# Shaping a minibinder for a Parcubacteria ligase

The target is a ligase protein, or possibly one domain of it, from the unclassified Parcubacteria group.

Target sequence: MISTYADIFTLKRGDLLELPRFAEKSVDNLLKSIEKARKVTLARFLTALSIPQVGEETAYLLAKNFQFSIFNFQKATAEKLEKIQGVGPIVSKSIVDWLKGKGNKKMLDALLKQIKVESPKPIDTSKLPLAGKTFVITGTLVSMSREEAESKIRRLGGHPASSVSKKTDFVVAGKNPGSKYEKAKKFGVTIVDEKSFLSFFS

Starting binder: SNSAILVFLFMEILEAAFEEGFSFEELEALFEFFLKKMPEEEREEFRKAFEKVAKYLKSDKGDDFLDLFEEFSDRR

Computed backbone of the complex, before any changes:
């Protein structure tokens, strides 16, 4: 009988060969699947803990903006948690209270012996549409603020920069562009207008 | 909270098995195997999660399998 969360990951080939309708190759593939499931992102792991007030969105915020591994999360204080944008006193208290529960501590320790919770890394942008692309915004955009434009670039894997260089991939020229527009022309950097820029997000 | 974590971890295994190309019959057998080994109070929640996943696999909508994992995670 599986009596704790970690027992699923203690199953061995011999246990699985008793499965009806499974060929030996399927058992080997199942073992691969079990090993693959050992690696869990911090966001998914926090979601799975079912901490009150901590759903998928909050878990994502914690994983994205929390500078510590799962082990540092175990030692989190309300003060440190509340420094995270989107995490207020209700959420922070719920987390701290949950972490103080002796049953929760024991359960978490047992899980961590079997599961590899991936520490937060910078978002893997290598597969995103703008991966590796550097953008500089000049002038005034009609459809959004500069901050909004930079956020959208980052979400798609791009890098917004404050100055134009020969390595800049795109200069986005809004209304009344300044010296950055002239530098882009001088360096031969591709200049796009706002309409073309918006098409990157459609 | 114990049952939610157990269900979530099982769904992680099912997702990995689905990606390895397991058939619906194999996933059902795997579900029944885990169900028999789980405490009884957690079995109904597991059965509901698997039935939702199995519905989408039968419809050949593998992408919906991943959506089911996200929906299940949002319940918490």
């Amino acid at each position: 009988m599986i009596s704790t969360y970690a027992d699923i990951f203690t199953l061995k080939r011999g246990d699985l060969l008793e499965l009806p309708r499974f060929a030996e190759k399927s058992v080997d593939n199942l073992l691969k699947s079990i090993e693959k499931a050992r690696k869990v992102t911090l966001a998914r792991f926090l979601t799975a803990l079912s901490i009150p007030q901590v759903g998928e969105e909050t878990a994502y915020l914690l994983a994205k903006n929390f500078q510590f591994s799962i082990f540092n999360f175990q030692k989190a204080t309300a003060e440190k948690l509340e420094k995270i944008q989107g995490v207020g006193p209700i959420v922070s208290k719920s987390i701290v209270d949950w972490l103080k529960g002796k049953g929760n501590k024991k359960m978490l320790d047992a899980l961590l012996k079997q599961i590899k919770v991936e520490s937060p890394k910078p978002i893997d942008t290598s597969k995103l549409p703008l991966a590796g692309k550097t953008f500089v915004i000049t002038g005034t955009l009609v459809s959004m603020s500069r901050e909004e434009a930079e956020s959208k670039i980052r979400r798609l894997g791009g890098h917004p920069a404050s100055s134009v260089s020969k390595k800049t991939d795109f200069v986005v020229a809004g209304k009344n562009p300044g010296s950055k527009y002239e530098k882009a022309k001088k360096f031969g950097v591709t200049i796009v207008d706002e309409k073309s820029f918006l098409s990157f997000f459609s | 909270s114990n049952s939610a974590i157990l269900v979530f971890l099982f769904m992680e295994i099912l997702e990995a098995a689905f990606e390895e190309g397991f058939s619906f019959e194999e996933l059902e057998a795997l579900f029944e195997f885990f169900l028999k080994k789980m405490p009884e109070e957690e079995r109904e929640e597991f059965r509901k999660a698997f039935e939702k996943v199995a519905k989408y696999l039968k419809s050949d909508k593998g992408d919906d399998f991943l959506d089911l994992f996200e929906e299940f995670s949002d319940r918490r």

All structures here are computed, and each binding change reflects a model's assessment of the interface rather than a measurement.

## Helix 1 and its neighbours

How is binding affected by L6A/A16V/E25K, made in a starting binder that has no reliable placement on the target?

Result: Hardly at all, by prediction. The design also lacks a dependable pose, so it says little about these positions.

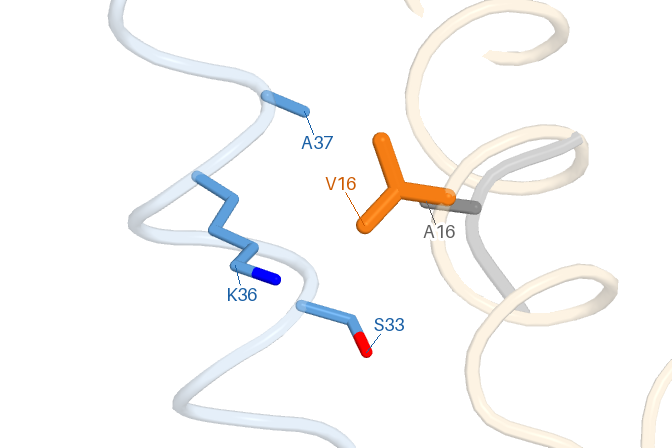
A16V near target Ser33, Lys36 and Ala37, with the old binder overlaid on the new pose (old side chain gray, new orange, target blue). Throughout, dashed lines are the polar contacts of just the one model drawn; the text counts only contacts that most of the models share.

What affinity change is expected from L9F/F33Y/F34Y, in the same unsettled binder?

Result: A predicted increase, making this the parent sequence. Binder Phe9 nestles against target Phe9, Phe45, Leu111 and Ile115. Binder Tyr33 lies on target Leu11 and Leu19 and hydrogen-bonds to Asp15, while binder Tyr34 meets target Ile8 and Leu11 and bonds to the Ile8 backbone. Covering nonpolar surface while adding hydrogen bonds plausibly helps, though no single replacement can claim the gain.

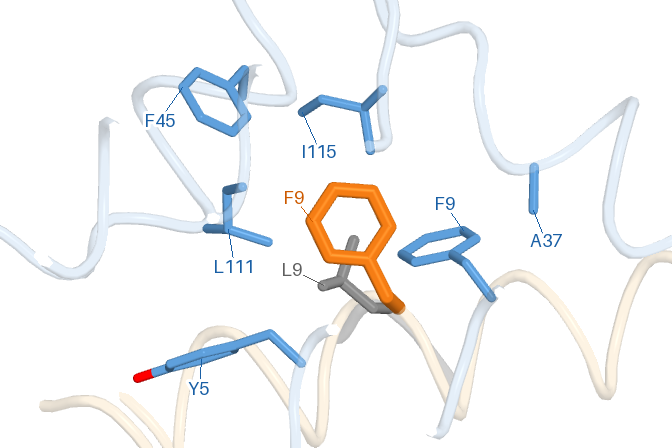
L9F among target Phe9, Phe45, Leu111 and Ile115.

Is F9H/A16H/D74Y enhancing, neutral or detrimental? Binder Phe9 occupies that hydrophobic patch, Ala16 touches target Ser33, and binder Asp74 has no steady partner.

Result: Detrimental in the model, with no reliable pose. Polar histidine may suit the patch poorly, but the other replacements could contribute.

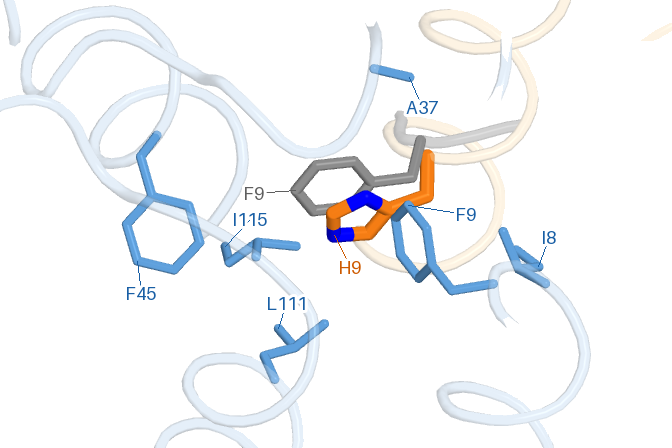
F9H overlaid on the earlier pose, near target Phe9, Phe45 and Leu111.

Is S3F a downgrade, given that binder Ser3 makes no lasting target contact?

Result: No, it is predicted to be a lateral move. Phe3 finds no partner either, and a larger side chain probably offers little without a surface to cover.

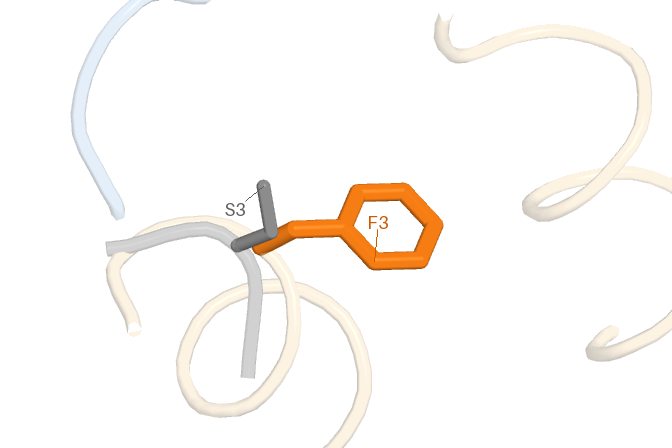
S3F, with no target residue close enough to draw.

Does I5N/F10Y/I13Y/Y34F compromise recognition? Binder Ile5 rests on target Tyr5, Ala48, Leu49, Met107 and Leu111. Binder Phe10, Ile13 and Tyr34 all meet target Ile8, with Ile13 also reaching target Ile34.

Result: Yes, predicted recognition suffers badly and the pose becomes uncertain. Asparagine in nonpolar surroundings, crowding at position 13 and the lost Tyr34 hydroxyl are all possible causes.

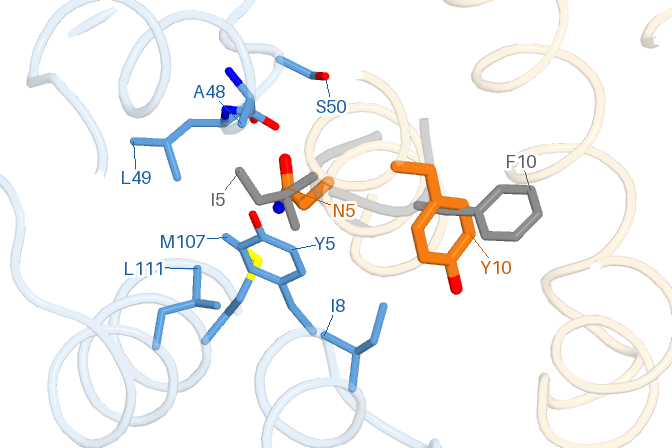
I5N/F10Y beside target Tyr5, Ile8, Leu49 and Met107.

Does A17K/F69N favour or disfavour binding? Binder Ala17 grazes target Leu30 and Ser33, and binder Phe69 covers target Thr47 and Ala48.

Result: It strongly disfavours predicted binding, leaving no trustworthy pose. Lysine may not fit where alanine does, or asparagine may leave the ring's contact surface bare.

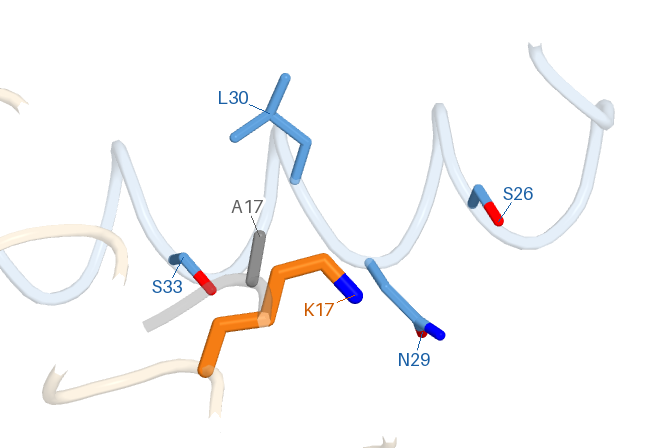
A17K near target Ser26, Asn29, Leu30 and Ser33.

How does binding respond to F9L/F22M? Binder Phe9 sits in the hydrophobic patch, and binder loop residue Phe22 touches target Phe22, Ser26, Asn29 and Leu30.

Result: Predicted binding barely changes. The pose shifts, and binder Leu9 only brushes target Phe9 and Leu111, while binder Met22 keeps target Phe22 and Leu30. Binder Ile13 now reaches target Phe9 and Ala37, perhaps compensating. Neither ring seems indispensable.

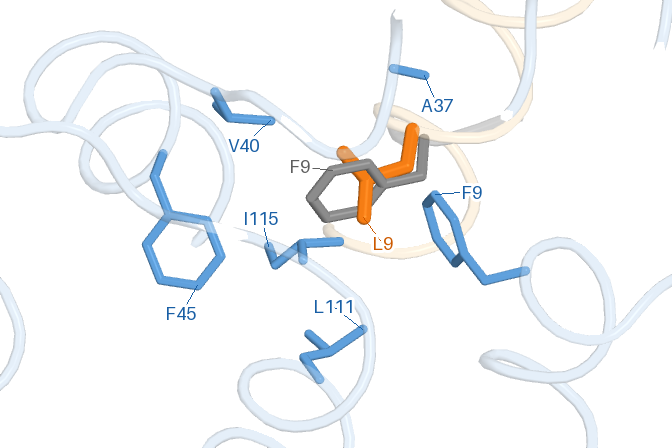
F9L near target Phe9, Phe45 and Leu111.

What should we expect of affinity with S1H/A16Q/E42K? Binder Ser1 skims target Leu49 and Ser50, binder Ala16 touches target Ser33, and binder Glu42 skims target Met1.

Result: No predicted change to speak of. Binder Gln16 extends to target Lys36, while binder His1 and Lys42 have no steady contacts. These small exchanges apparently matter little, and the parent sequence stays.

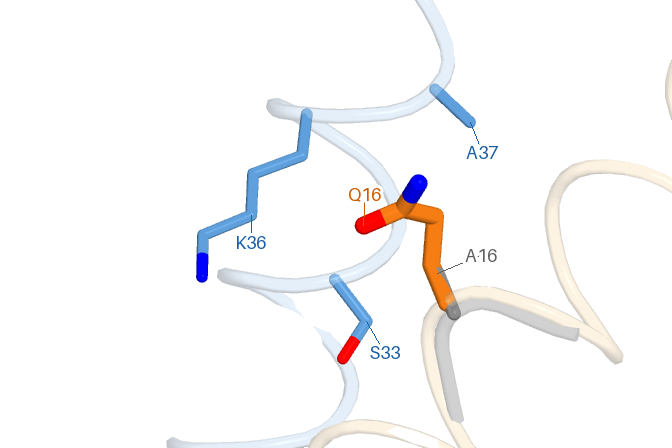
A16Q beside target Ser33, Lys36 and Ala37.

## Helix 2 and the surrounding contacts

Would you class F10Y/E25D/E26Q as enhancing, neutral or detrimental? Binder Phe10 touches target Ile8, binder Glu25 touches target Arg21, and binder Glu26 lies on target Phe22 while hydrogen-bonding to Ser26.

Result: Neutral, as modelled. Binder Tyr10 loses its contact and Asp25 only grazes target Arg21. Binder Gln26 meets target Phe22 and bonds to the Arg21 backbone, so one hydrogen bond may simply substitute for another.

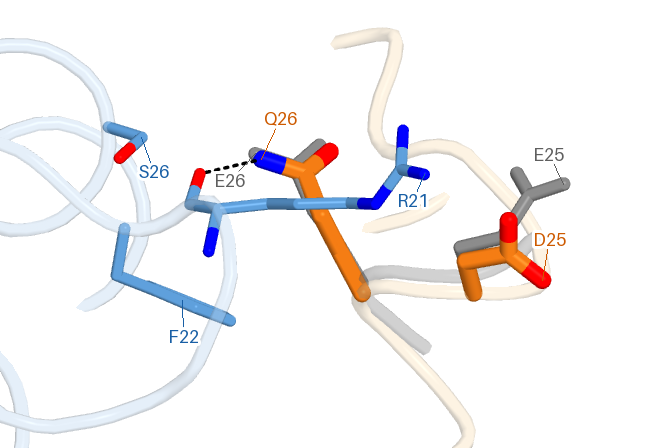
E26Q/E25D near target Arg21, Phe22 and Ser26.

Should I13N/E25Y/E26L/Y34L count as a downgrade? Binder Ile13 and Tyr34 flank target Ile8, while binder Glu25 and Glu26 face target Arg21 and Phe22.

Result: Yes, a large predicted downgrade, without a dependable pose. Polar Asn13 against target Ile8 and Ile34 is a reasonable suspect, although the replacements cannot be separated.

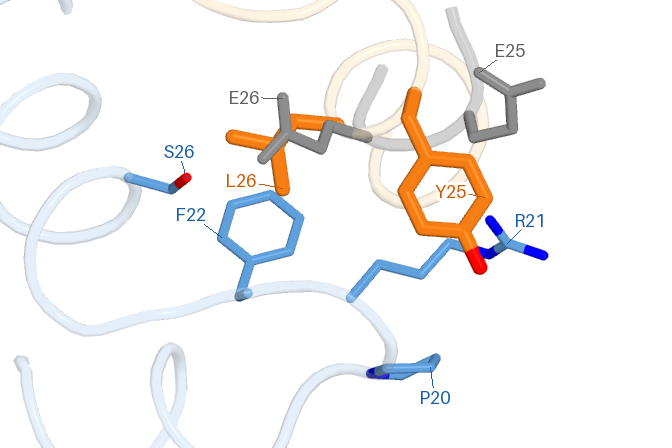
E26L/E25Y overlaid on the earlier pose, near target Arg21, Phe22 and Ser26.

Is recognition compromised by L6A/F65Y? Binder Leu6 leans on target Tyr5 and Ile8, and binder Phe65 just reaches target Arg44.

Result: Yes, modelled recognition declines and the placement becomes unreliable. Shortening Leu6 probably removes useful packing, though the added hydroxyl could also interfere.

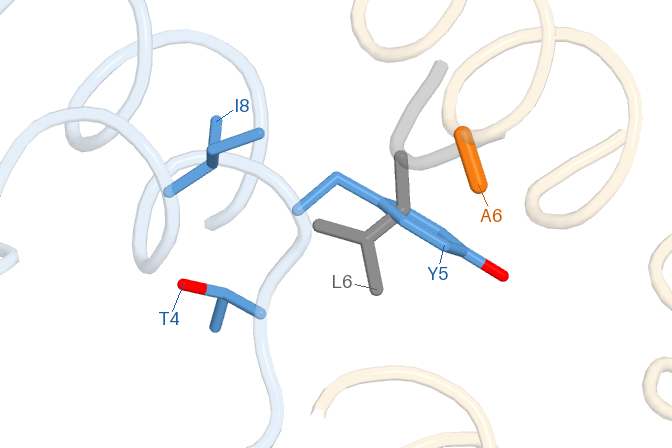
L6A beside target Thr4, Tyr5 and Ile8.

Is binding favoured or disfavoured by F22L alone, where the binder's ring meets target Phe22, Ser26, Asn29 and Leu30?

Result: Predicted binding is favoured, and this becomes the parent sequence. Leucine keeps the same partners. Meanwhile, the backbones of binder Ala16 and Ala17 hydrogen-bond to target Ser33, and that of binder Glu20 to target Asn29. The compact, branched side chain may let helix 1 seat more closely.

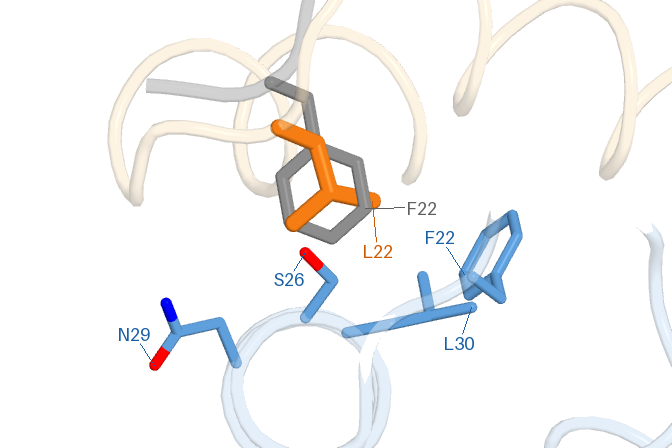
F22L among target Phe22, Ser26, Asn29 and Leu30.

How is binding affected by A16N/E26L/L66Y/E70L? Binder Ala16 contacts target Ser33, and binder Glu26 contacts target Phe22 and Ser26. In binder helix 4, Leu66 and Glu70 touch target Thr47 and Glu56, with Glu70 bonding to the Glu56 backbone despite their like charges.

Result: Positively, by prediction, and all these replacements carry forward. Binder Asn16 adds a hydrogen bond to the target's Ser33 backbone, and binder Leu26 lies on target Arg21 and Phe22. Binder Tyr66 rests on target Arg44 and bonds to Thr47. Binder Leu70 makes only light contact but removes the like-charge pairing. Added hydrogen bonds and reduced repulsion may both help.

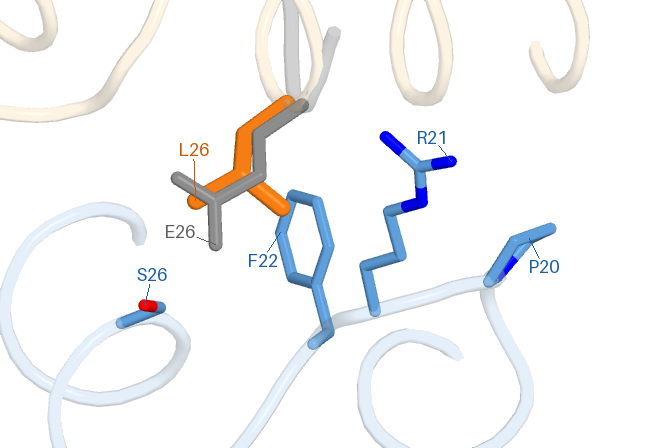
E26L near target Arg21, Phe22 and Ser26, with the old binder overlaid on the new pose.

What affinity change is expected for F18V/L30F? Binder Phe18 has no steady partner, and binder Leu30 touches only target Leu30.

Result: A computed increase, giving a new parent sequence. Binder Phe30 spans target Ile8, Leu11, Leu16 and Leu30, while binder Val18 stays off the target. Fuller coverage of this aliphatic patch is the likely explanation, though an indirect effect of Val18 remains possible.

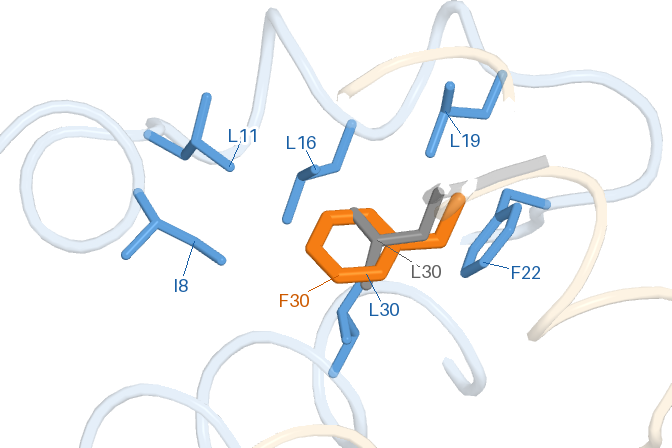
L30F among target Ile8, Leu11, Leu16 and Leu30.

Is F30N/Y33F enhancing, neutral or detrimental? Binder Phe30 covers that patch, and binder Tyr33 lies on target Leu11 and Leu19.

Result: Strongly detrimental in the model. Binder Asn30 contacts target Pro20 and Phe22 instead, bonding to the Pro20 backbone. Binder Phe33 meets target Leu19 and Pro20, and binder Tyr34 loses target Ile8. The new hydrogen bond apparently cannot repay the lost nonpolar packing.

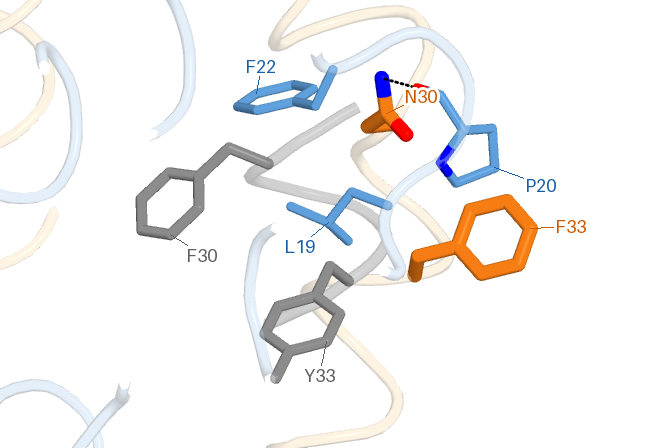
F30N/Y33F near target Leu19, Pro20 and Phe22, with the old binder overlaid on the new pose.

## The N-terminal end and nearby helices

Is N2G/S3F/D74R a step down from the parent sequence? Binder Asn2 touches and hydrogen-bonds to target Tyr5, while binder Ser3 and Asp74 lack steady partners.

Result: Yes, a predicted downgrade. Binder Gly2 bonds to target Tyr5 through its backbone, binder Phe3 grazes that ring, and binder Arg74 finds no partner. Binder Asn16 loses its backbone bond to target Ser33, but the contacts do not identify the responsible replacement.

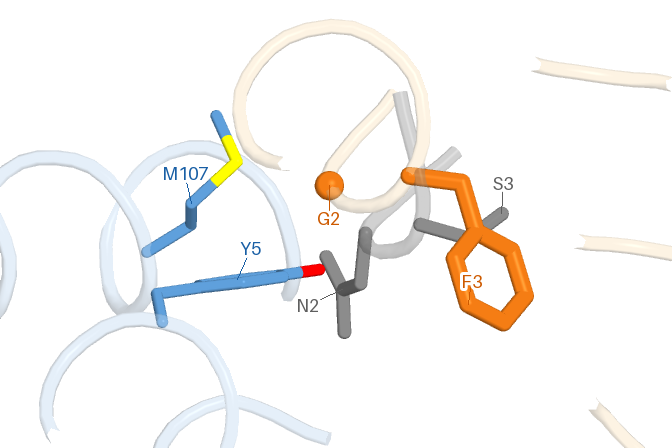
N2G/S3F near target Tyr5 and Met107, with the old binder overlaid on the new pose.

Does N2A/I13Y/N16F/L26F compromise recognition? Binder Asn2 bonds to target Tyr5, and binder Ile13 meets target Ile8, Ile34 and Ala37. Binder Asn16 bonds to target Ser33, and binder Leu26 covers target Arg21 and Phe22.

Result: Yes, severely in the prediction, with no reliable pose. The rings may crowd closely fitted positions, and neither Ala2 nor Phe16 can form side-chain hydrogen bonds.

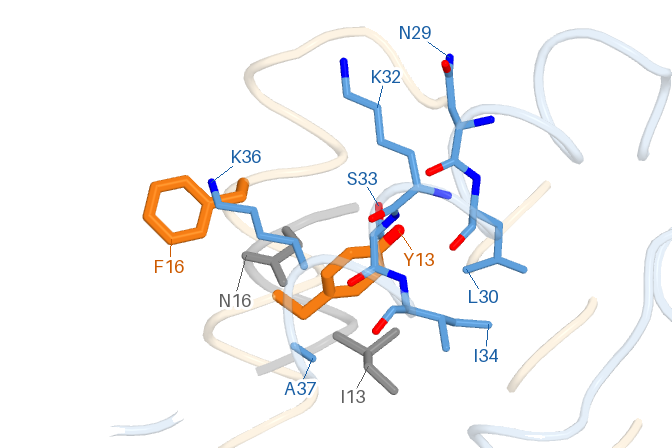
I13Y/N16F overlaid on the earlier pose, near target Ser33, Ile34, Lys36 and Ala37.

Does N2G/S3F/Y34L favour or disfavour binding? Binder Asn2 bonds to target Tyr5, binder Ser3 is unpartnered, and binder Tyr34 rests on target Ile8.

Result: It favours predicted binding, and the replacements are kept. Binder Gly2 and Phe3 brush target Tyr5, binder Glu42 now hydrogen-bonds to it, and binder Leu34 retains target Ile8. Since N2G/S3F fares worse alongside D74R, Leu34 may be helping, Arg74 may have hurt, or both. Y34L also appears in an earlier losing design, a reminder that a combined outcome does not judge each replacement.

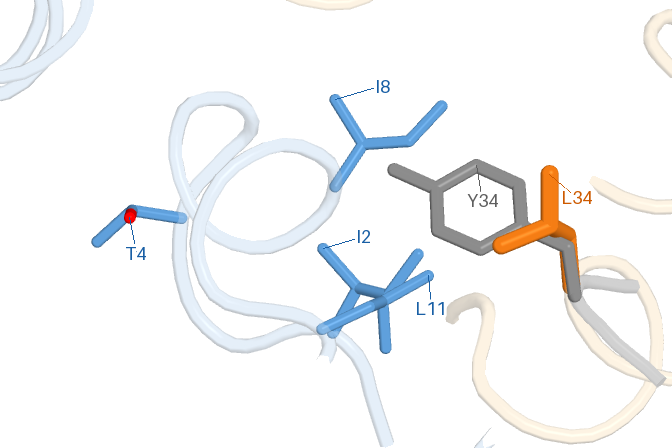
Y34L near target Ile2, Thr4, Ile8 and Leu11.

## The whole interface

That design is the best overall, with a confident modelled interface and far better predicted binding than the start.

Final binder: SGFAILVFFFMEILENAVEEGLSFELLEAFFEYLLKKMPEEEREEFRKAFEKVAKYLKSDKGDDFYDLFLEFSDRR

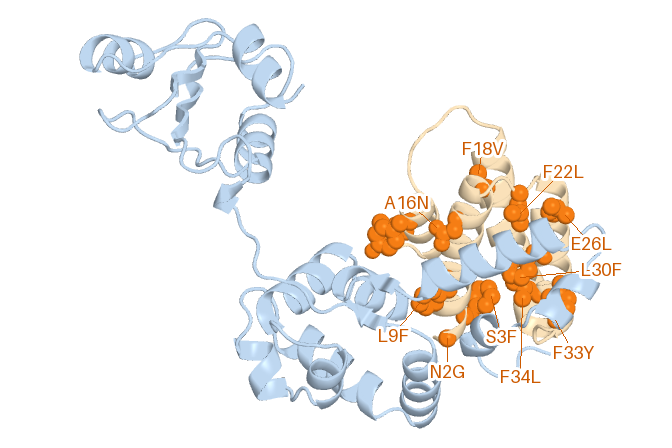
The final complex, with the target pale blue, the binder pale orange and side chains that differ from the start shown as orange spheres.

The predictions favour a nonpolar face on binder helix 1. Ile5 and Phe9 cover the target patch around Phe9, Phe45, Leu49 and Leu111, while binder Leu6 meets target Tyr5 and binder Ile13 meets target Ile8 and Ile34. From helix 2, Phe30, Tyr33 and Leu34 cover target Ile8, Leu11, Leu19 and Leu30. Leucines at binder positions 22 and 26 suit the surface around target Phe22, and Leu22 is the only gain demonstrated alone.

Around this core, the models favour complementary polar groups. Binder Asn16 bonds to target Ser33 and binder Tyr66 to target Thr47. Binder Glu12 and Asp64 pair with target Arg44, and binder Glu19 and Glu20 with target Lys36 and Lys32, respectively.

The predictions discourage polar side chains at binder positions 5, 9, 13, 30 and 69, extra bulk at 13 and 17, rings at 16, shortening Leu6, and an acid beside target Glu56. Each caution is inferred from combined replacements, so none is established in isolation.